A nanobody against a DUF1330 domain-containing protein

The surface this nanobody covered was a helical stretch rich in alanine, with a glutamine and a leucine near its start, bordered by loop residues and by arginines from the strands. It belonged to a DUF1330 domain-containing protein from unclassified Paracoccaceae. Nothing was measured in the lab: the structures and the effect of each substitution all came from computational prediction.

Target sequence: MSKVVCIVTYKEITDQAKLAAYAAMAPATVEKYGGQFLARGYPVALRESGQQERTVVGIWESIDVALQWYESPEYKECLEVLGDGALHDIKFLDHI

Starting nanobody: QVQLVESGGGLVQAGDSLRLSCAASGRTVSFWLMGWFRQAPGKERERVASILLPGDKTDYADSVKGRFTISRDNAKRTLYLQMNTLKPEDTAVYYCAAWDDDDNEYWGQGTQVTVSS

Predicted complex (target, then binder):
Amino acid sequence: MSKVVCIVTYKEITDQAKLAAYAAMAPATVEKYGGQFLARGYPVALRESGQQERTVVGIWESIDVALQWYESPEYKECLEVLGDGALHDIKFLDHI
Amino acid sequence: QVQLVESGGGLVQAGDSLRLSCAASGRTVSFWLMGWFRQAPGKERERVASILLPGDKTDYADSVKGRFTISRDNAKRTLYLQMNTLKPEDTAVYYCAAWDDDDNEYWGQGTQVTVSS
């Protein structure tokens, strides 16, 4: 069972207050469920069709652990706080 | 250490204008979101205005749209709130806030704005 990389991009941001409230809570849930941050921020360089979107990259011991986090009560509360404030694009890939 | 320091508050009459400033000092960090919040006695703190630092997209509470304008000066590391046509309902302590790339929150000490009728 391989480690899993989770890649989150923030697409449309339509309510900055909801996004701020989400940002205050969500990182702790990643750490609680064994995730580690590899990168967070806006792109330092763009090529081709790259978009200037805030991107967060985390790593997990397995897809099962990553999904335990995503489906956790704590993270679901974060998603409720976010509401329609931003559009997430979330992908999980096997780490090589 | 990062510090946010507000200034520009005071006592004014209804209809007057004020400009609040928030200077960031100490260790240089990259903020992706900054904003102004306010809290009146006995009420919950509310977002007044905010700005995404890449692209300068603004967001306002409905109660202040058309009267308040958020802006920034990146070279001076300063955030502004221009408050026009002030109403007694705008009386509150106004706080500056910012979020860095690691989602650490930073808050200023607040500045009092009092609007008499």

Residues are numbered sequentially along each chain, not by an antibody scheme. In the starting model, the binder's CDR1 lay against the helix, CDR2 gathered around target Gln16, and an acidic run in CDR3 faced target Arg40 and Arg54. Each variant was made from the working design, meaning the best one up to that point, and compared with it.

Changing binder Asp59 to Ser, in CDR2, was predicted to weaken binding severely. The aspartate had rested against target Gln16 and hydrogen-bonded to its backbone, while sitting close to the like charge of target Asp15. Serine removed that apparent repulsion, yet the complex could no longer be modelled with confidence. Perhaps the shorter side chain could not replace a hydrogen bond that was worth more than the repulsion cost.

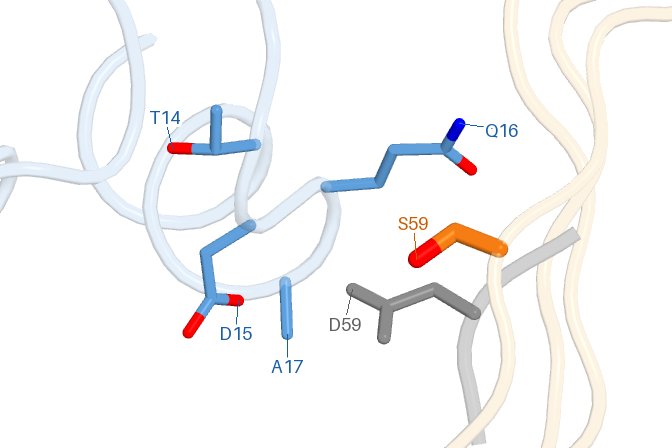
Binder Asp59 to Ser, with the old side chain in gray, the new one in orange, and target Thr14, Asp15, Gln16 and Ala17 in blue. Only one of the repeated predictions is pictured each time, with dashes for its possible hydrogen bonds; the text counts only contacts that most of the models share.

Binder Leu33 to Ile, in CDR1, scored above the starting sequence and became the working design. Leucine had touched target Gln16 and Ala20, whereas isoleucine lay against Leu19 and Ala20. Next door, binder Trp32 lost touch with target Ala23. Moving the branch point of the side chain may have helped by giving it a more uniformly hydrophobic set of partners.

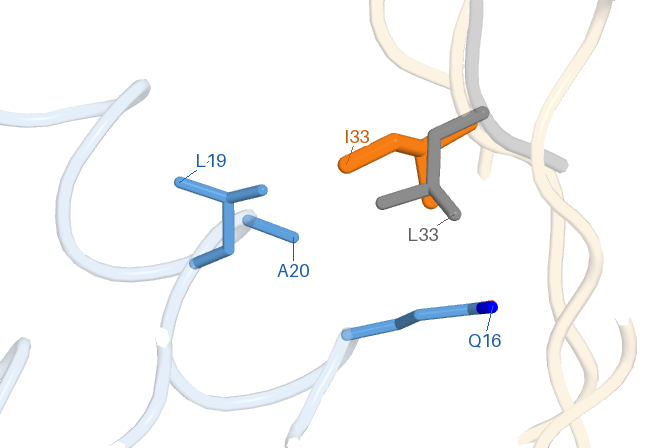
Binder Leu33 to Ile, with target Gln16, Leu19 and Ala20.

Substituting binder Trp32 to Glu, also in CDR1, was expected to reduce affinity greatly. The indole had spanned target Leu19, Tyr42 and Arg54, and without it no reliable placement emerged. A glutamate might in principle pair with the arginine, but it was probably a poor replacement for a broad ring over leucine and tyrosine.

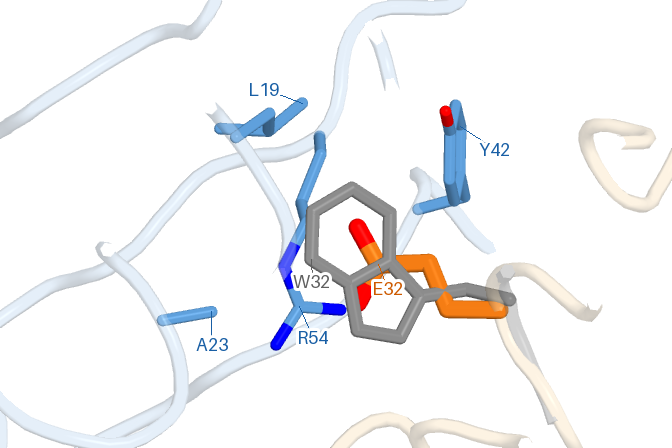
Binder Trp32 to Glu, superimposed on the earlier design's pose, with target Leu19, Ala23, Tyr42 and Arg54.

The variant carrying binder Asp59 to Asn scored far below the working design. Asparagine has nearly the shape of aspartate and would not repel target Asp15, but the binding mode became uncertain. That pointed to the carboxylate itself. Target Gln16 sat at the start of the helix, where exposed backbone amides often favor a negatively charged acceptor.

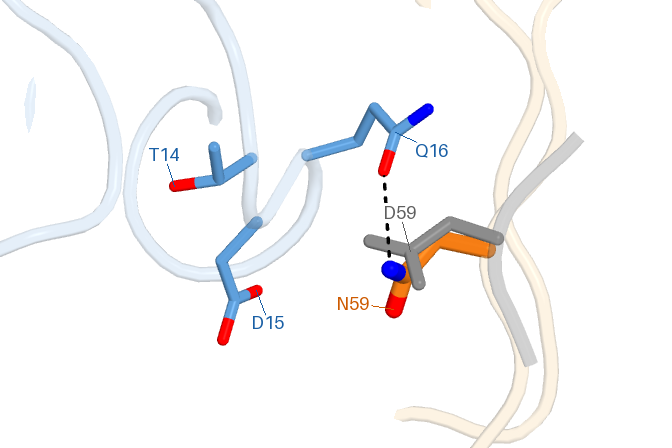
Binder Asp59 to Asn, beside target Thr14, Asp15 and Gln16.

Binder Ser50 to Thr, in CDR2, left predicted binding about the same and was not carried forward. Threonine kept both the hydrogen bond and the packing that serine had made with target Gln16, so there seemed to be room for a methyl group. Elsewhere, binder Lys57 lost its hydrogen bond to the backbone of target Ile13, at no evident cost.

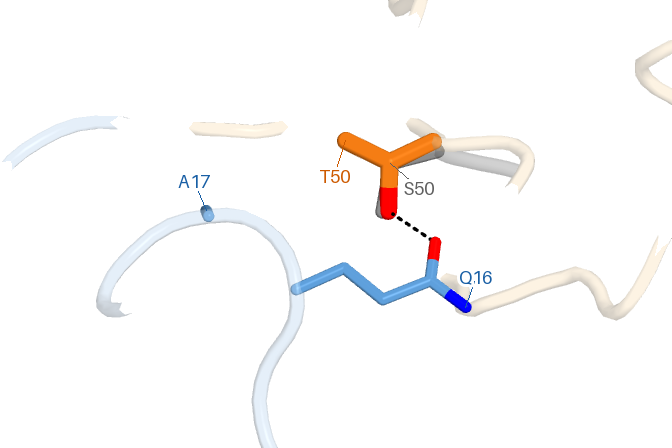
Binder Ser50 to Thr, with target Gln16 and Ala17.

Taking binder Ser50 to Tyr was predicted to weaken binding sharply. The model gave no trustworthy arrangement from which to read new contacts. Tyrosine also carries a hydroxyl, but at the far end of a large ring, which probably could not fit where serine had met target Gln16.

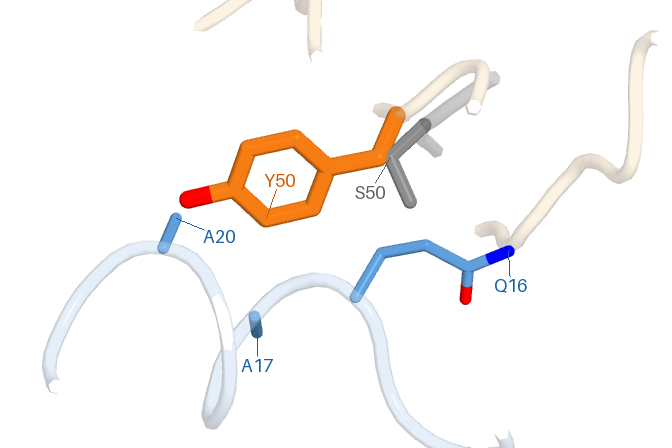
Binder Ser50 to Tyr, with target Gln16, Ala17 and Ala20.

With binder Asp59 to His, expected affinity fell a long way. As with serine and asparagine, the nanobody had no well-defined position on the target. These polar replacements differed in size but all lacked the negative charge, which supported the idea that the bond to the backbone of target Gln16 depended on a carboxylate.

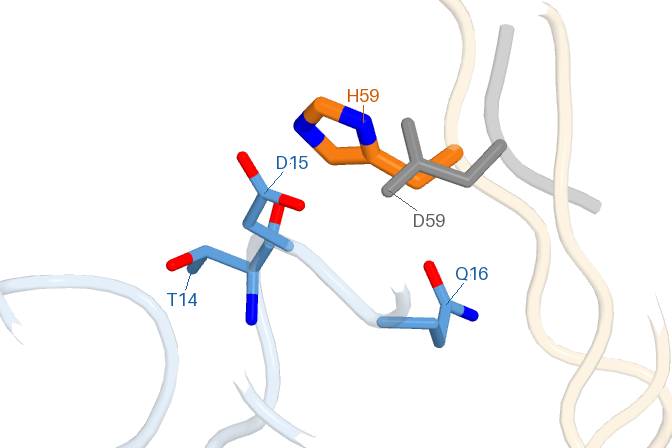
Binder Asp59 to His, near target Thr14, Asp15 and Gln16.

In CDR3, binder Trp99 to Leu was predicted to strengthen binding, and it joined Ile33 in the working design. Tryptophan had lain against target Ala20 and hydrogen-bonded to its backbone, and leucine kept only the packing. Around it, binder Trp32 regained target Ala23, binder Ile33 moved from target Leu19 and Ala20 to Gln16, and binder Asp103 lost its salt bridge to target Arg40. A smaller side chain may have sat more easily against the helix, though this mixture of gains and losses did not clearly explain the improvement.

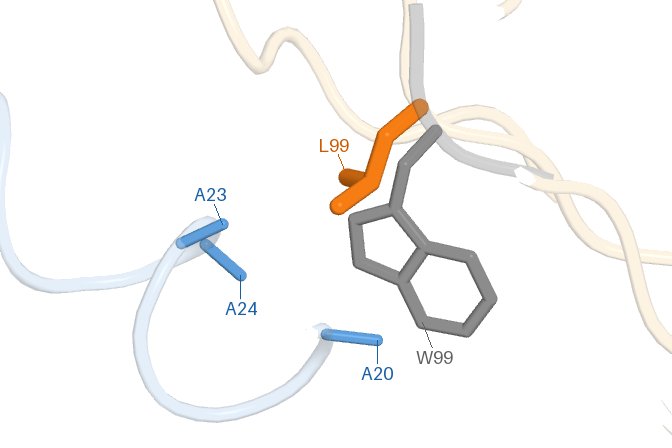
Binder Trp99 to Leu, with target Ala20, Ala23 and Ala24.

Binder Lys57 to Ser, in CDR2, scored level with the working design, so lysine stayed. The hydrogen bond to the backbone of target Ile13 disappeared, while the one from the binder's own main chain to target Gln16 survived. The Ile13 bond therefore looked dispensable, much as it had in the Thr50 variant.

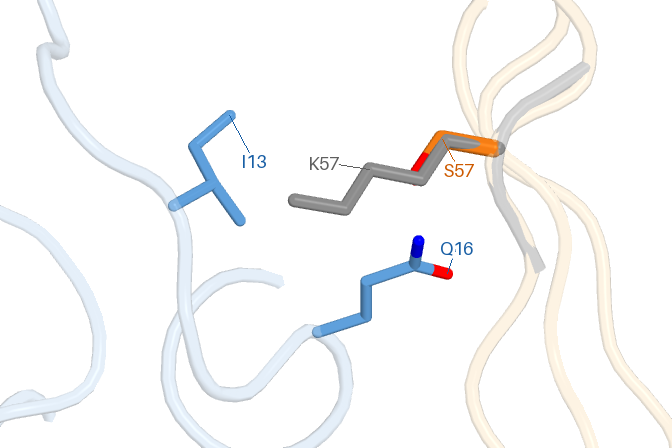
Binder Lys57 to Ser, with target Ile13 and Gln16.

Changing binder Leu52 to Phe, in CDR2, was expected to reduce affinity by a wide margin. Leucine had fitted against both Ile13 and Gln16 of the target, but phenylalanine reached only Ile13. Binder Ile51 lost its main-chain hydrogen bond to target Gln16, and framework Arg47 came away from target Ala17. Binder Trp32 traded target Ala23 for Tyr10 and Ile13, and binder Ile33 picked up target Leu19. The ring appeared to have shifted CDR2 off its seat around the glutamine, and the new hydrophobic contacts did not make up for it.

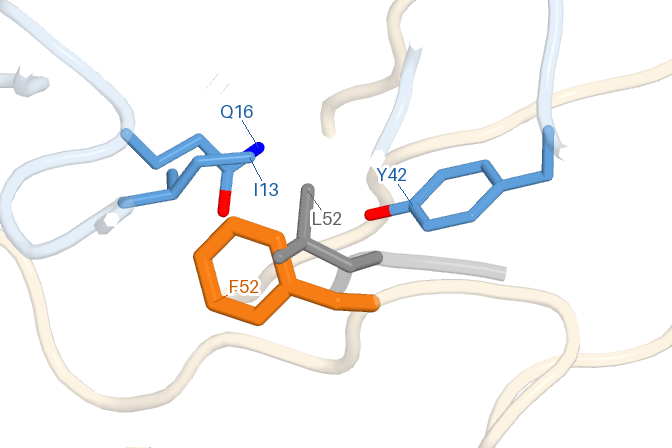
Binder Leu52 to Phe, with target Ile13, Gln16 and Tyr42.

Binder Ile33 to Phe was expected to enhance affinity and was kept, giving a working design with Phe33 and Leu99. Isoleucine had by then been touching only target Gln16, whereas the ring covered both Gln16 and Ala20. Binder Leu99 also extended its contact to target Ala24. Binder Ser50 stopped packing against target Gln16, though it kept its hydrogen bond, and binder Lys57 lost its bond to target Ile13. Fuller coverage of the helix was the likely benefit, since small alanine side chains leave room for a flat ring.

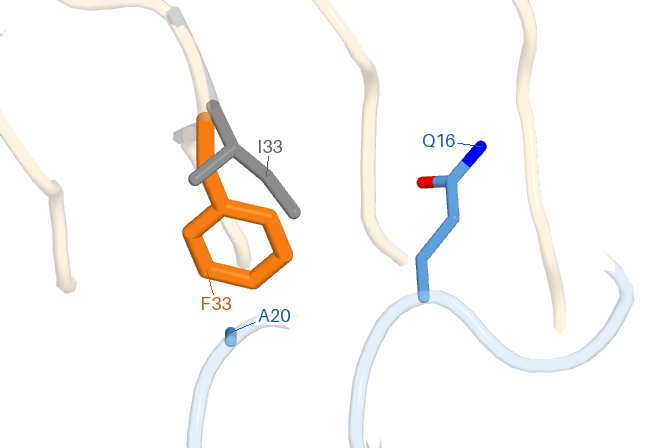
Binder Ile33 to Phe, with target Gln16 and Ala20.

Lengthening binder Asp102 to Glu, in CDR3, made no appreciable difference to predicted binding and was not adopted. Aspartate had packed against target Arg40 and formed a salt bridge with it. Glutamate retained only the hydrogen bond from the binder's main chain to that arginine, which suggested that the side-chain contacts contributed little.

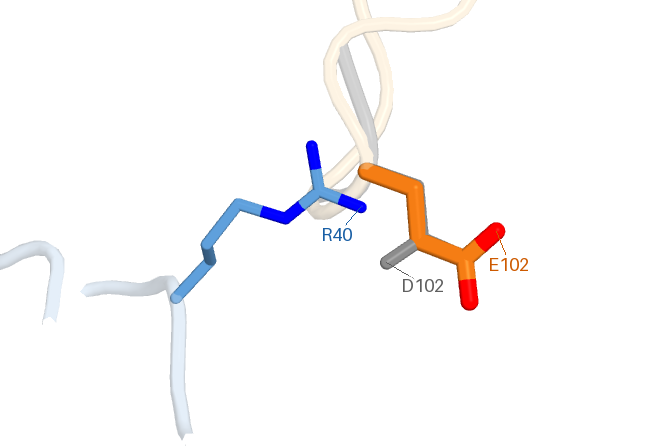
Binder Asp102 to Glu, beside target Arg40.

Binder Leu52 to Tyr scored far below the working design. Where leucine had nestled against target Ile13 and Gln16, tyrosine gave no dependable model of the complex. Taken with the earlier phenylalanine, this suggested a space ill suited to an aromatic ring.

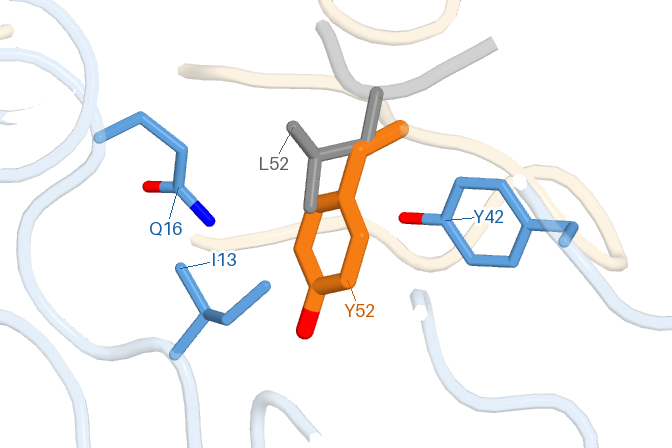
Binder Leu52 to Tyr, with target Ile13, Gln16 and Tyr42.

Binder Leu52 to Phe, now made alongside Phe33, was again predicted to weaken binding drastically. This time the nanobody could not be placed with any certainty. The change in CDR1 had evidently done nothing to make a ring acceptable beside target Ile13 and Gln16.

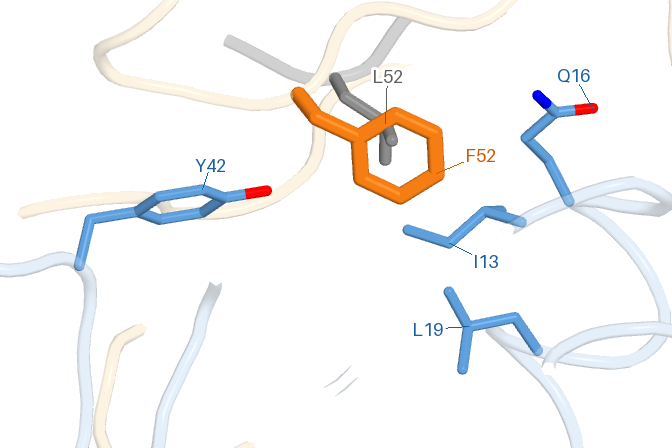
Binder Leu52 to Phe, with target Ile13, Gln16, Leu19 and Tyr42.

Reverting binder Phe33 to Leu, the starting residue, was expected to reduce affinity, and phenylalanine stayed. Leucine touched the same target residues, Gln16 and Ala20, but binder Trp32 lost target Ala23 and binder Leu99 lost target Ala24. In CDR2, Ser50 regained its packing with target Gln16, Pro54 met target Gln52, and Lys57 recovered its bond to the backbone of target Ile13. Those gains did not compensate, so the ring may have mattered partly by holding its neighbours against the alanines.

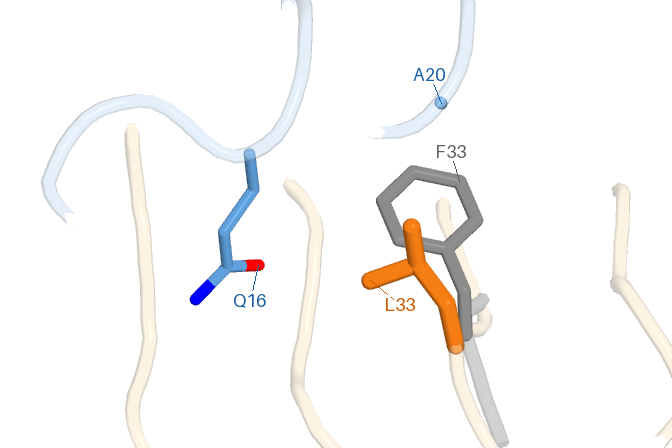
Binder Phe33 to Leu, with target Gln16 and Ala20.

Repeated in the Phe33 background, binder Lys57 to Ser once more scored about even with the working design and was set aside. Both residues made only the main-chain hydrogen bond to target Gln16, so the lysine side chain had no contact to lose.

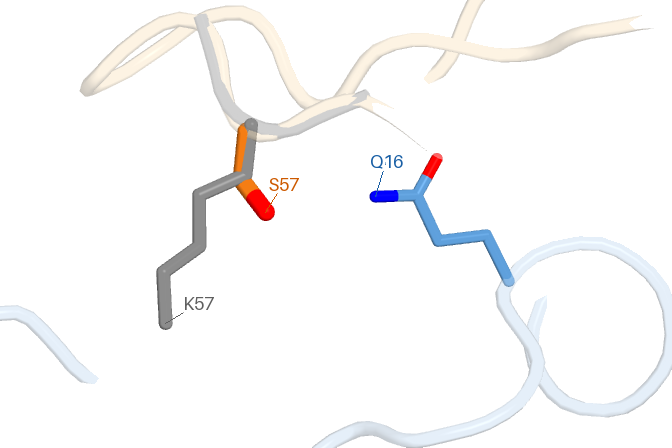
Binder Lys57 to Ser, next to target Gln16.

Trimming binder Phe33 to Ala was predicted to weaken binding greatly. With the ring over target Gln16 and Ala20 gone, no convincing complex formed in the model. A methyl group facing an alanine-rich surface would probably have left a gap in the middle of the interface.

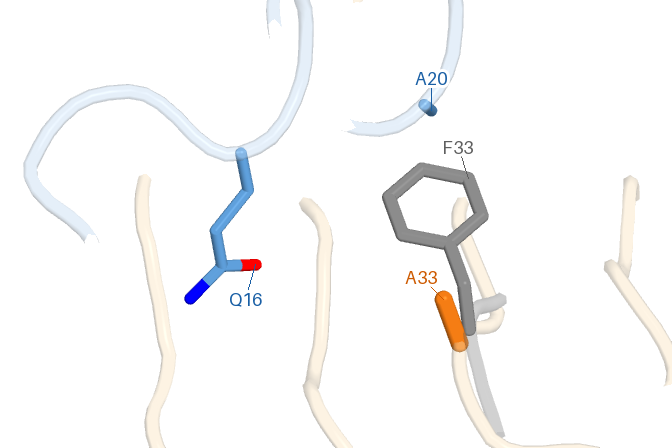
Binder Phe33 to Ala, with target Gln16 and Ala20.

Binder Asp102 to Ala left expected affinity essentially unchanged, and aspartate was retained. Alanine gave up the packing and salt bridge with target Arg40 but preserved the main-chain hydrogen bond. Meanwhile binder Asp103 formed its own salt bridge with that arginine, which may have covered the loss.

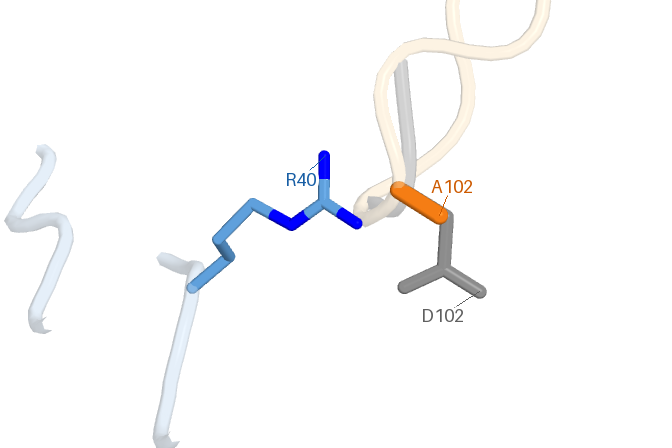
Binder Asp102 to Ala, beside target Arg40.

The best design overall differed from the start by Leu33 to Phe, reached by way of isoleucine, and Trp99 to Leu. It scored far above the starting nanobody, and its interface was predicted with confidence.

Final nanobody: QVQLVESGGGLVQAGDSLRLSCAASGRTVSFWFMGWFRQAPGKERERVASILLPGDKTDYADSVKGRFTISRDNAKRTLYLQMNTLKPEDTAVYYCAALDDDDNEYWGQGTQVTVSS

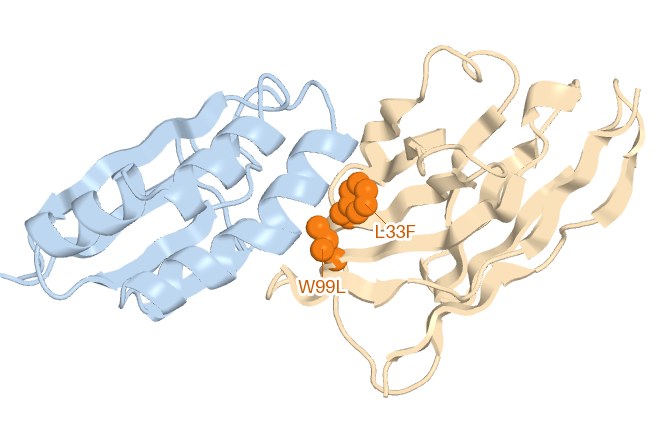
The whole final complex, with the target in pale blue, the binder in pale orange, and the side chains that differ from the start, Phe33 and Leu99, as orange spheres.

Against this target, the predictions favored well-fitted hydrophobic cover for the helix from Leu19 to Ala24. On the binder, that meant tryptophan at 32, phenylalanine at 33, and leucine in preference to tryptophan at 99. Around target Gln16 they favored a compact CDR2, with serine or threonine at 50, leucine at 52, and aspartate at 59 despite the nearby target Asp15. Binder positions 57 and 102 kept their main-chain hydrogen bonds and tolerated the side chains tried. Binder Asp101 and Asp103 paired with target Arg54 but were never varied, so their importance remained untested. The changes the predictions argued against were an aromatic ring at binder 50 or 52, glutamate at 32, a very small residue at 33, and loss of the carboxylate at 59.